Minibinder design against a Paenibacillus cell division protein

Target sequence: MLGRNKKLRQIDTLIGQGTTIEGQIKCQSSLRIDGKFQGEIEATGNVVIGEHGIAESNIHAREVIIAGKVLGDVTTKGHLMIMSSGQLHGNYTGPSIIIHEGAVFNGESRIEKIEPLSMMQESESSTSHKNNKQAG

Starting binder sequence: SLPTFRITQAAMRRLARREARRVGLDPADYRFKLALAEPKDGLALLTFTFEDKDGRIRPVRVYVPPDQ

The predicted pose of the binder on its target:
């Protein structure tokens, strides 16, 4: 009898050391890069750039961990973590960045909270009114 | 609107040194270990983690207003 294992563990995609790929990756799960990738990365899960990995790529993912080198912009829905061995040359946009001692971040972080548009309407007990006419 | 905060690594390092001094941490006795930046309560919450000479972890937190 098989256990009714409700595993939501998704299959990771791995680009191994010594491999070079150019193109676009659209991944419904998590992705690890230990080789070299050039292009665009779009994952619904996590992206990990290993210590030997090099991504010349814009990266959109839930979370990103950089232990290797990223040349490009990173956008996350959760955390970006740059490990002590990691380098990001490019800009970050997302709600949270963690930069370890020794990490290199050469760019600008735009820290954004993913807030519902209703924050202004649901905070009417407060006095916050200054909406800019631009969508928040 | 959505608050945004533009922060560079250099700016975070300067702020970490300033906040360590403000709370009495002697820079000669502490190592900076990491910085975390995240939104909280309409502001940016920056958490700087230091390690003292005894190996203890000392978080220091500061709120900063939104930026352009």
């Amino acid at each position: 009898m098989l256990g009714r294992n409700k595993k939501l563990r998704q299959i990771d995609t791995l680009i191994g050391q010594g491999t070079t790929i150019e193109g676009q990756i659209k991944c419904q799960s998590s992705l690890r890069i230990d080789g070299k990738f050039q292009g665009e990365i779009e994952a619904t899960g996590n992206v990990v750039i290993g210590e030997h990995g090099i991504a010349e790529s814009n990266i959109h993912a839930r979370e990103v961990i950089i232990a290797g080198k990223v040349l490009g912009d990173v956008t996350t829905k959760g955390h970006l973590m740059i490990m002590s061995s990691g380098q990001l040359h490019g800009n970050y946009t997302g709600p949270s960045i963690i930069i370890h001692e020794g990490a290199v971040f050469n760019g600008e972080s735009r820290i954004e909270k993913i807030e519902p548009l209703s924050m202004m309407q649901e905070s009417e007990s407060s006095t916050s009114h200054k909406n800019n006419k631009q969508a928040g | 609107s959505l608050p945004t905060f533009r922060i560079t690594q250099a700016a975070m390092r300067r702020l970490a040194r300033r906040e360590a001094r403000r709370v009495g941490l002697d820079p000669a006795d502490y190592r900076f270990k990491l910085a975390l930046a995240e939104p909280k309560d309409g502001l940016a919450l920056l958490t700087f983690t230091f390690e003292d000479k005894d190996g203890r972890i000392r978080p220091v937190r500061v709120y900063v207003p939104p930026d352009q």

All structures and outcomes here were computed by a structure prediction model, not measured, and real binding may differ.

The first mutant of the binder carried Arg6→Asn + Ala35→Arg. Arg6, in strand 1, had formed a salt bridge with target Glu108, and Ala35, in strand 2, had paired its backbone with target Ile99. Predicted affinity fell sharply, and the starting design remained the current lead. The mutant could not be placed reliably on the target. Losing the charge pair or crowding the paired strand could each have been responsible.

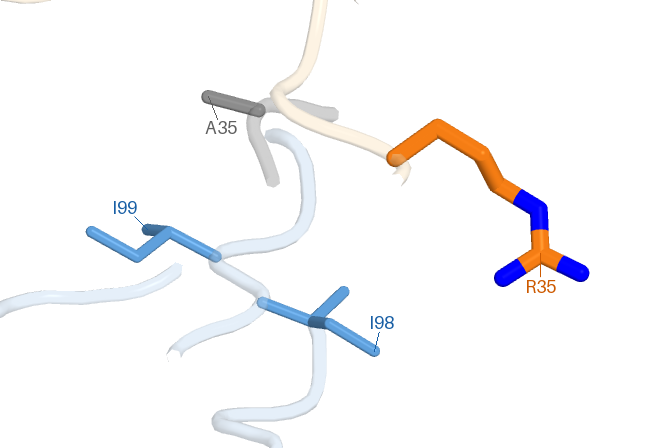
Ala35→Arg overlaid on the earlier pose beside target Ile98 and Ile99, with the old side chain gray, the new one orange and target residues blue. Each close-up shows one of several predicted models, with close polar atoms joined by dashes; the discussion ignores those that don't recur across predictions.

Next came Gln9→Arg + Pro39→Ala. Gln9, in helix 1, had hydrogen-bonded to the backbone of target Ala103 and Phe105, while Pro39, in strand 2, had rested against target Pro95, Ile111, Glu112 and Lys113. Predicted binding was weaker. No dependable arrangement of the complex emerged. Arginine may have fitted the glutamine's site poorly, and alanine offered less packing surface than proline.

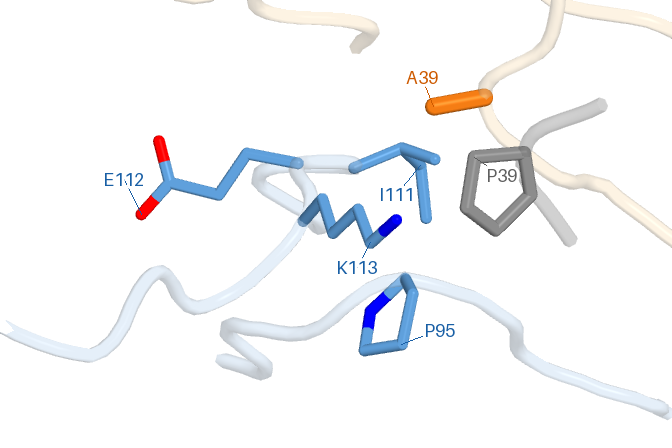
Pro39→Ala among target Pro95, Ile111, Glu112 and Lys113.

Phe5→Glu + Arg31→Asn altered strands 1 and 2. Phe5 had both paired backbones with target Ile111 and packed against it; Arg31 had made no persistent contact. This mutant was expected to be a much weaker binder, and its position on the target was uncertain. Putting a carboxylate against the hydrophobic isoleucine seemed the likelier cause, although the changes were not tested separately.

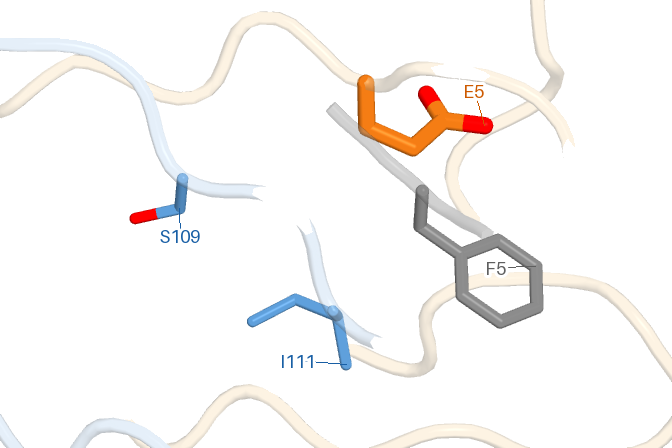
Phe5→Glu beside target Ser109 and Ile111.

Leu34→Ser replaced a strand 2 residue that had lain against target His100. Predicted affinity rose, and the mutant became the current lead. Serine still met the same histidine. A small polar side chain may have suited that neighbor better than a bulky hydrophobic one, but the contacts did not establish the reason.

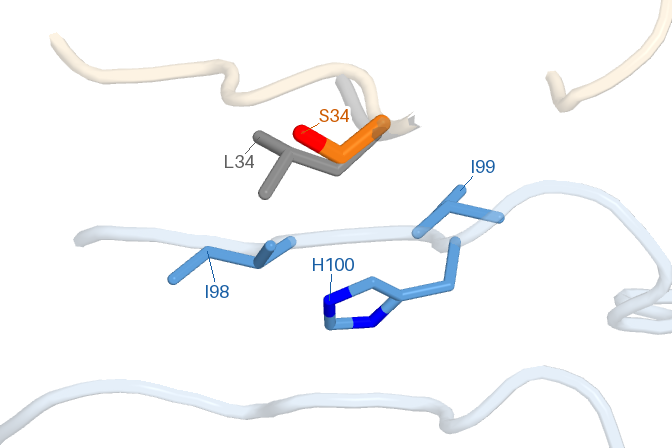
Leu34→Ser with target Ile98, Ile99 and His100, the old binder overlaid on the new pose.

In Thr8→Ser + Ile57→Ser, the strand 1 threonine had only grazed target Gly107, and the strand 4 isoleucine had no lasting target contact. Predicted binding was weaker than for the current lead. Neither serine engaged the target steadily. Both changes removed beta-branched side chains, which favor strands, so the cost may have been to the binder's own fold.

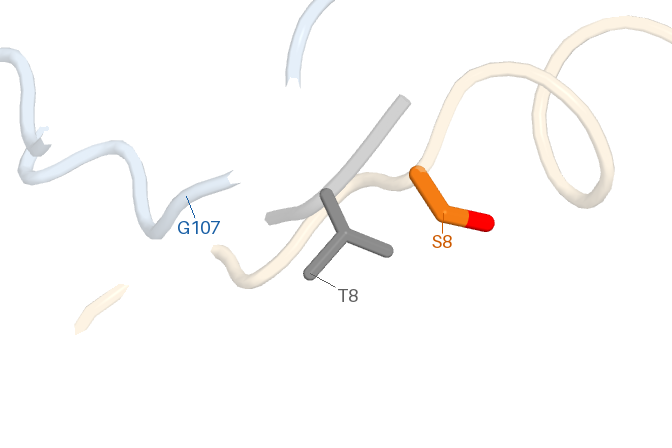
Thr8→Ser near target Gly107.

Ile7→Val + Leu36→Arg followed. Ile7, in strand 1, had paired its backbone with target Ser109, and Leu36, in strand 2, had covered target Ile98. Predicted affinity was essentially unchanged, and neither change was kept. Val7 preserved the pairing. Arg36 still lay on Ile98 and added hydrogen bonds to target His79 and Ser96, but binder Arg6 lost its packing against target Glu108. Gains and losses may have cancelled.

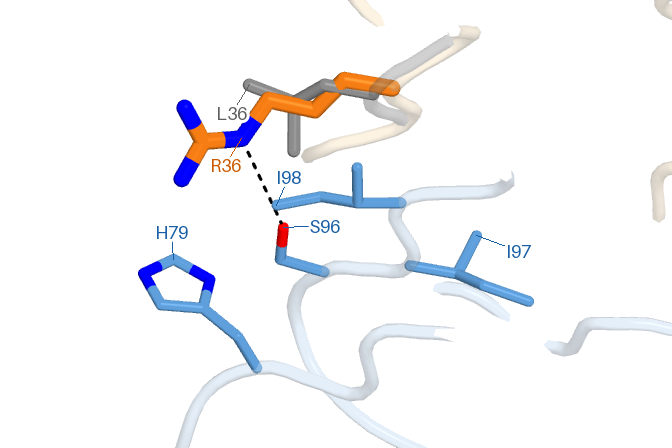
Leu36→Arg with target His79, Ser96, Ile97 and Ile98.

Lys33→Gln changed a strand 2 residue whose backbone had bonded to that of target Glu101. Predicted affinity fell. The binder shifted, leaving Gln33 only brushing target His100 and Glu101, without the backbone bond. Lysine had also formed a salt bridge with Glu101 in the starting design, suggesting that positive charge helped position this part of the strand.

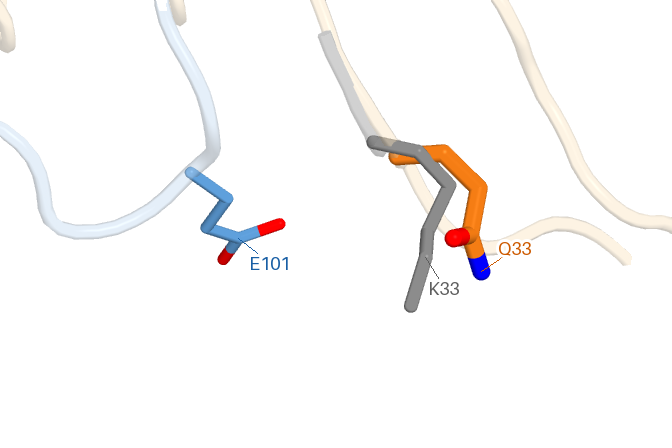
Lys33→Gln beside target Glu101.

Arg6→Gln was tried in strand 1, where the arginine of the current lead lay along target Glu108. The result was expected to be a weaker binder. Glutamine kept that packing, so the loss probably reflected the missing positive charge next to an acidic residue.

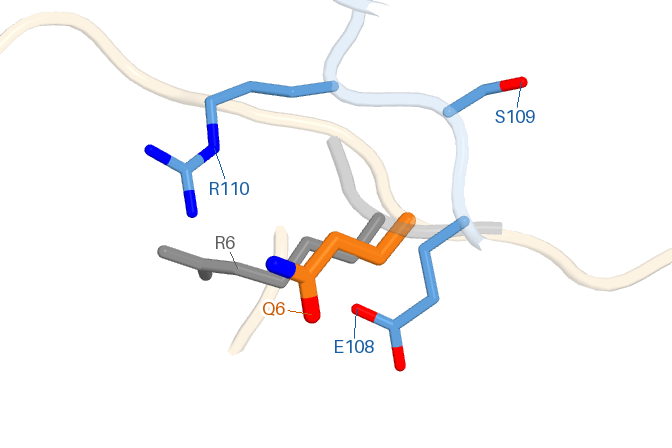
Arg6→Gln with target Glu108, Ser109 and Arg110, the old binder overlaid on the new pose.

Lys33→Tyr put an aromatic ring at the strand 2 position paired with target Glu101. Predicted binding was far weaker, and no well-defined complex was obtained. Like glutamine, tyrosine removed the positive charge, and its rigid bulk may have further hindered strand pairing.

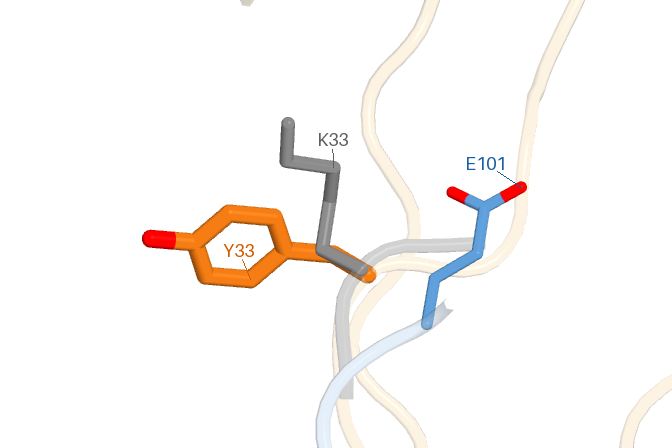
Lys33→Tyr overlaid on the earlier pose beside target Glu101.

Phe5→Trp + Lys33→Arg changed the strand 1 ring lying on target Ile111 and the strand 2 partner of target Glu101. Predicted binding was stronger, and both changes joined Ser34 in the current lead. The new residues kept their predecessors' contacts, and the backbone of binder Ile7 gained a further hydrogen bond to target Ser109. A broader ring may have seated strand 1 better while arginine preserved the charge, but neither change could be credited alone.

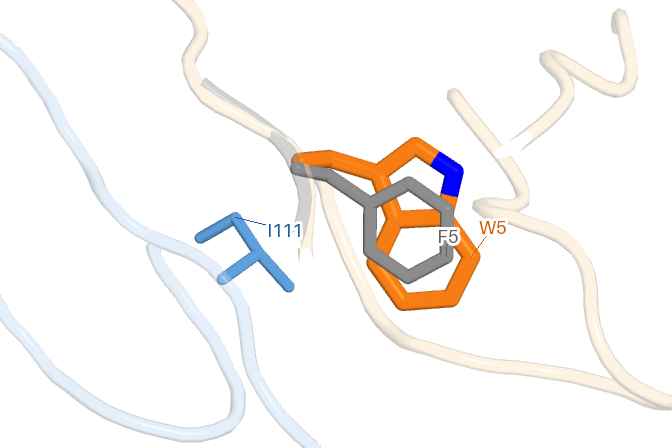
Phe5→Trp against target Ile111.

The next mutant was Ile7→Met + Gln9→Ile. Ile7 had bonded through its backbone to target Ser109, and Gln9 through its side chain to the backbone of target Ala103 and Phe105. Predicted affinity fell steeply. The binder moved, Met7 made only glancing contacts, and binder Trp5 lost its backbone pairing with target Ile111. Ile9 packed against target Ile99 but could not replace the amide's hydrogen bonds. Together the changes appeared to pull strand 1 off its partner.

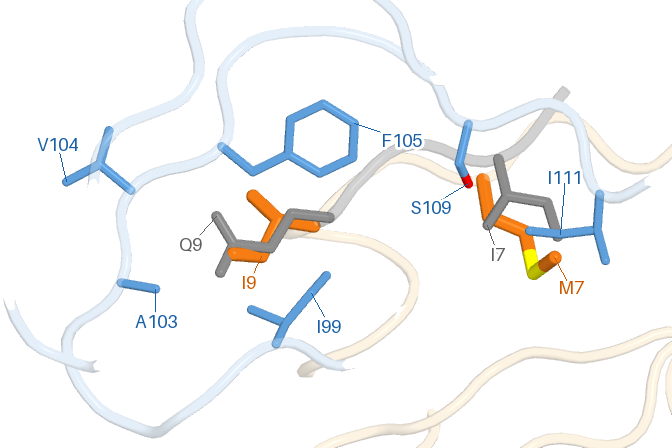
Ile7→Met + Gln9→Ile with target Ile99, Ala103, Phe105, Ser109 and Ile111.

Gln9→Leu altered only the helix residue, which had lain against target Phe105 as well as bonding to the target backbone. A weaker binder was predicted. Leucine packed against target Ile99 and Phe105, but the glutamine's hydrogen bonds vanished, as did the extra bond from binder Ile7 to target Ser109. Hydrophobic contact apparently did not compensate for leaving those polar backbone groups without a partner.

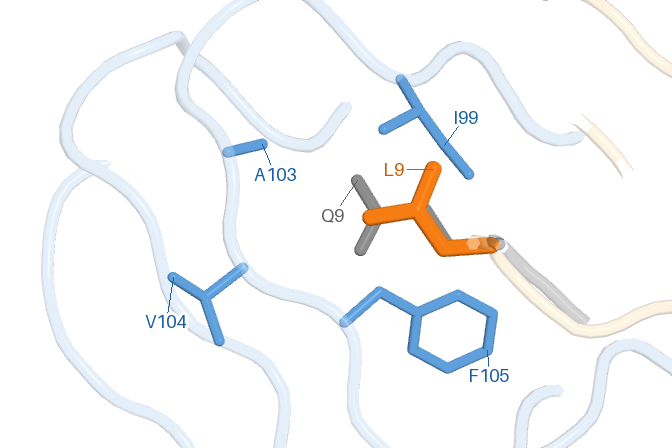
Gln9→Leu among target Ile99, Ala103, Val104 and Phe105.

Ala44→Leu enlarged a strand 3 residue that had made no regular contact with the target. Predicted affinity rose sharply, making this the current lead. Leu44 reached target Ile111, and binder Gln9 gained packing against target Ile99. Binder Thr4 and Ala37 stopped packing against target Arg110 and Ile111, respectively, and binder Ile7 lost its extra hydrogen bond. Better burial of the hydrophobic Ile111 probably outweighed these losses.

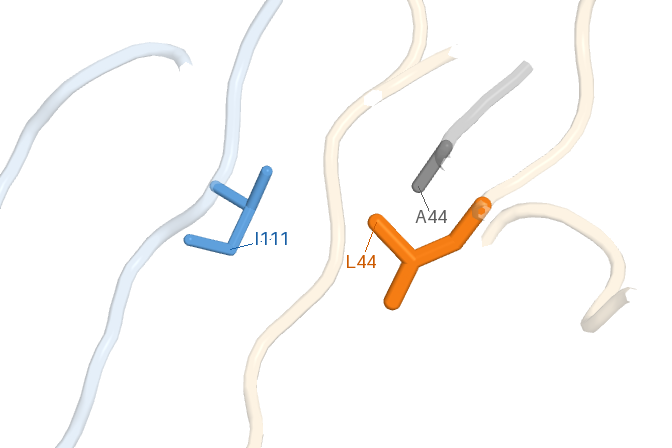
Ala44→Leu beside target Ile111.

Leu43→Ile changed the adjacent strand 3 residue, which had no stable target contact. Predicted binding was much weaker. Isoleucine did not engage the target either, but packing was lost between binder Leu2 and target Glu115 and between binder Arg6 and target Glu108. Branching nearer the backbone may have altered the binder's shape, though no direct contact explained so large an effect.

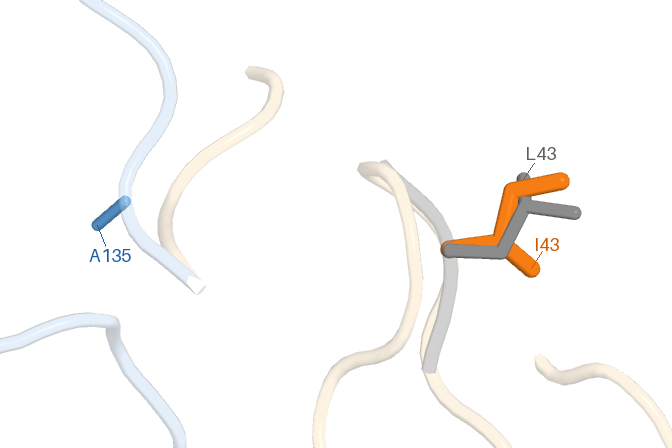
Leu43→Ile shown with target Ala135.

Thr8→Glu + Ser34→Gln involved a strand 1 residue skimming target Gly107 and Glu108 and a strand 2 residue resting on target His100. The mutant was expected to be a far weaker binder. Glu8 sat close to the like-charged Glu108, and Gln34 touched target residues 98 to 101 only lightly. Binder Thr4 regained target Arg110, but binder Leu2 and Gln9 came away from target Glu115 and Ile99, respectively. Charge repulsion and a poorer fit at the histidine could both have contributed.

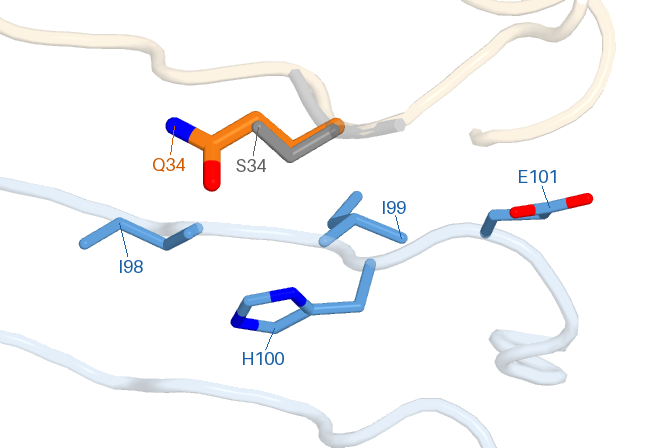
Ser34→Gln with target Ile98, Ile99, His100 and Glu101.

Met12→Trp + Leu36→Lys came next. Met12, in helix 1, had just reached target Ile99, and Leu36 had packed against target Ile98. A large fall in predicted affinity followed. Lys36 kept its contact, while Trp12 packed against target Ile97 and Ile99 and hydrogen-bonded to target Ser109. However, binder Gln9 lost its packing on Ile99 and its bond to target Ala103. The indole may have made its contacts by displacing the glutamine, although a cost from the lysine could not be excluded.

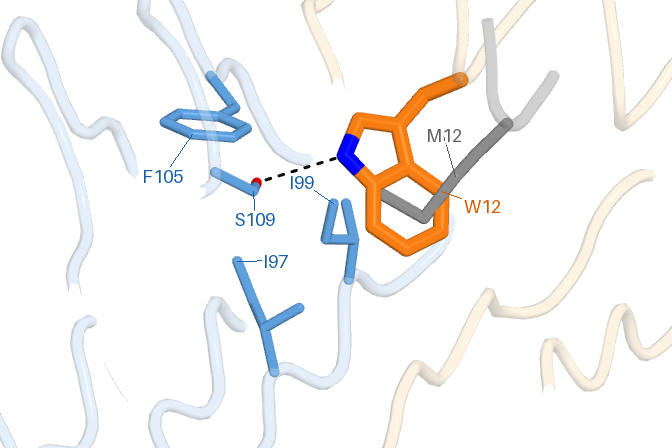
Met12→Trp among target Ile97, Ile99, Phe105 and Ser109.

Phe32→Tyr + Ala37→Ser added hydroxyl groups to strand 2, where Phe32 had leaned on target Glu101 and Ala37 had paired backbones with target Ile97. Predicted binding weakened greatly. Ser37 kept the pairing and added hydrogen bonds to target Ser96 and Ile97, and binder Ile7 recovered its extra bond. Yet Tyr32 scarcely met Glu101, binder Arg6 lost its salt bridge with target Glu108, and binder Ser34 no longer packed against target His100. The new bonds may have come at the expense of the fit elsewhere.

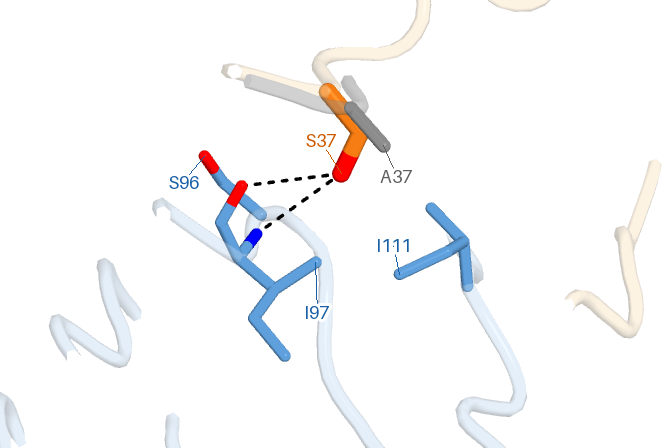
Ala37→Ser with target Ser96, Ile97 and Ile111.

In Arg13→Leu + Arg61→Tyr, the helix 1 arginine had lightly touched target Ala103, and the strand 4 arginine had made no sustained contact. Predicted affinity rose, and both changes entered the current lead. Neither new residue held a target contact, so the interface did not explain the gain. Leucine favors helices and tyrosine strands, which may have steadied the binder's fold.

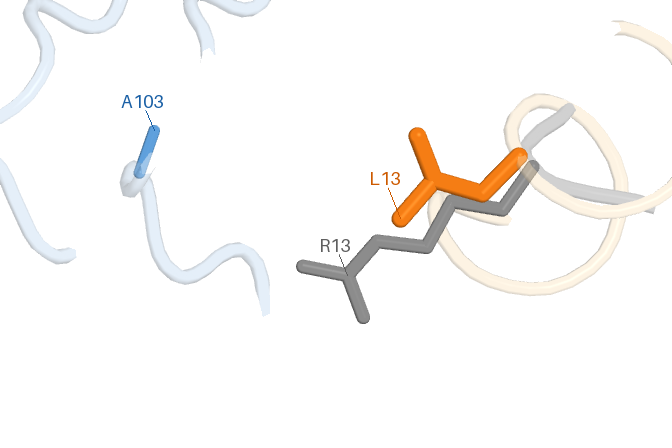
Arg13→Leu near target Ala103.

Ile7→Glu + Phe32→Tyr changed the strand 1 partner of target Ser109 and the strand 2 ring lying against target Glu101. This was predicted to be a much weaker binder and was not kept. Glu7 retained the pairing and added a backbone hydrogen bond to Ser109, and Tyr32 stayed against Glu101. Binder Met12, however, lost its packing on target Ile99, and binder Arg31 lost its packing and salt bridge with Glu101. A charge near the target's hydrophobic residues was a plausible cause, but Tyr32 had appeared in both mutants that changed position 32 and remained suspect too.

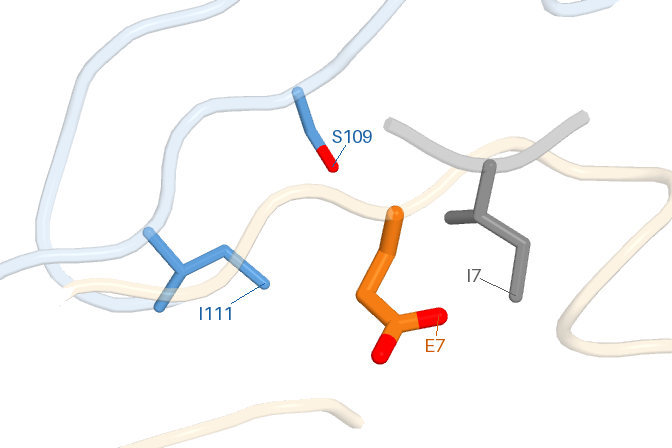
Ile7→Glu beside target Ser109 and Ile111.

The best design overall carried Phe5→Trp + Arg13→Leu + Lys33→Arg + Leu34→Ser + Ala44→Leu + Arg61→Tyr. Its predicted binding was far stronger than that of the starting design, and its interface was modelled with confidence.

Final binder sequence: SLPTWRITQAAMLRLARREARRVGLDPADYRFRSALAEPKDGLLLLTFTFEDKDGRIRPVYVYVPPDQ

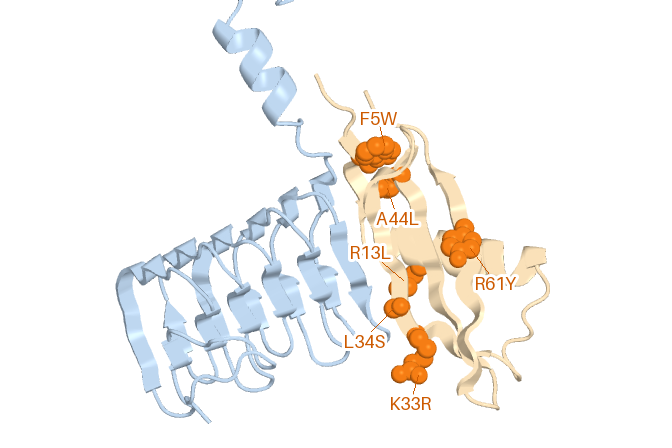
The whole final complex, with the target pale blue, the binder pale orange and the side chains that differ from the start as orange spheres.

The predictions favored a binder that paired backbones along two target strands: binder positions 5 and 7 with target Ile111 and Ser109, and binder positions 33, 35 and 37 with target Glu101, Ile99 and Ile97. They favored hydrophobic cover for target Ile111, most clearly from leucine at binder position 44, alongside an aromatic ring at 5 and proline at 39. Positive side chains at binder positions 6 and 33 suited target Glu108 and Glu101. Glutamine at 9 supplied hydrogen bonds to the backbone of target Ala103 and Phe105, and a small serine at 34 suited target His100.

The single changes argued against removing the binder's charge at 6 or 33, making 9 hydrophobic, or replacing Leu43 with isoleucine. Less certainly, because they came in pairs, the predictions disfavored acidic residues at 5, 7 or 8, bulky ones at 12 or 35, and tyrosine at 32. Added hydrogen bonds or packing did not reliably raise predicted affinity, especially when they came with disturbed strand pairing, broken salt bridges or a displaced Gln9.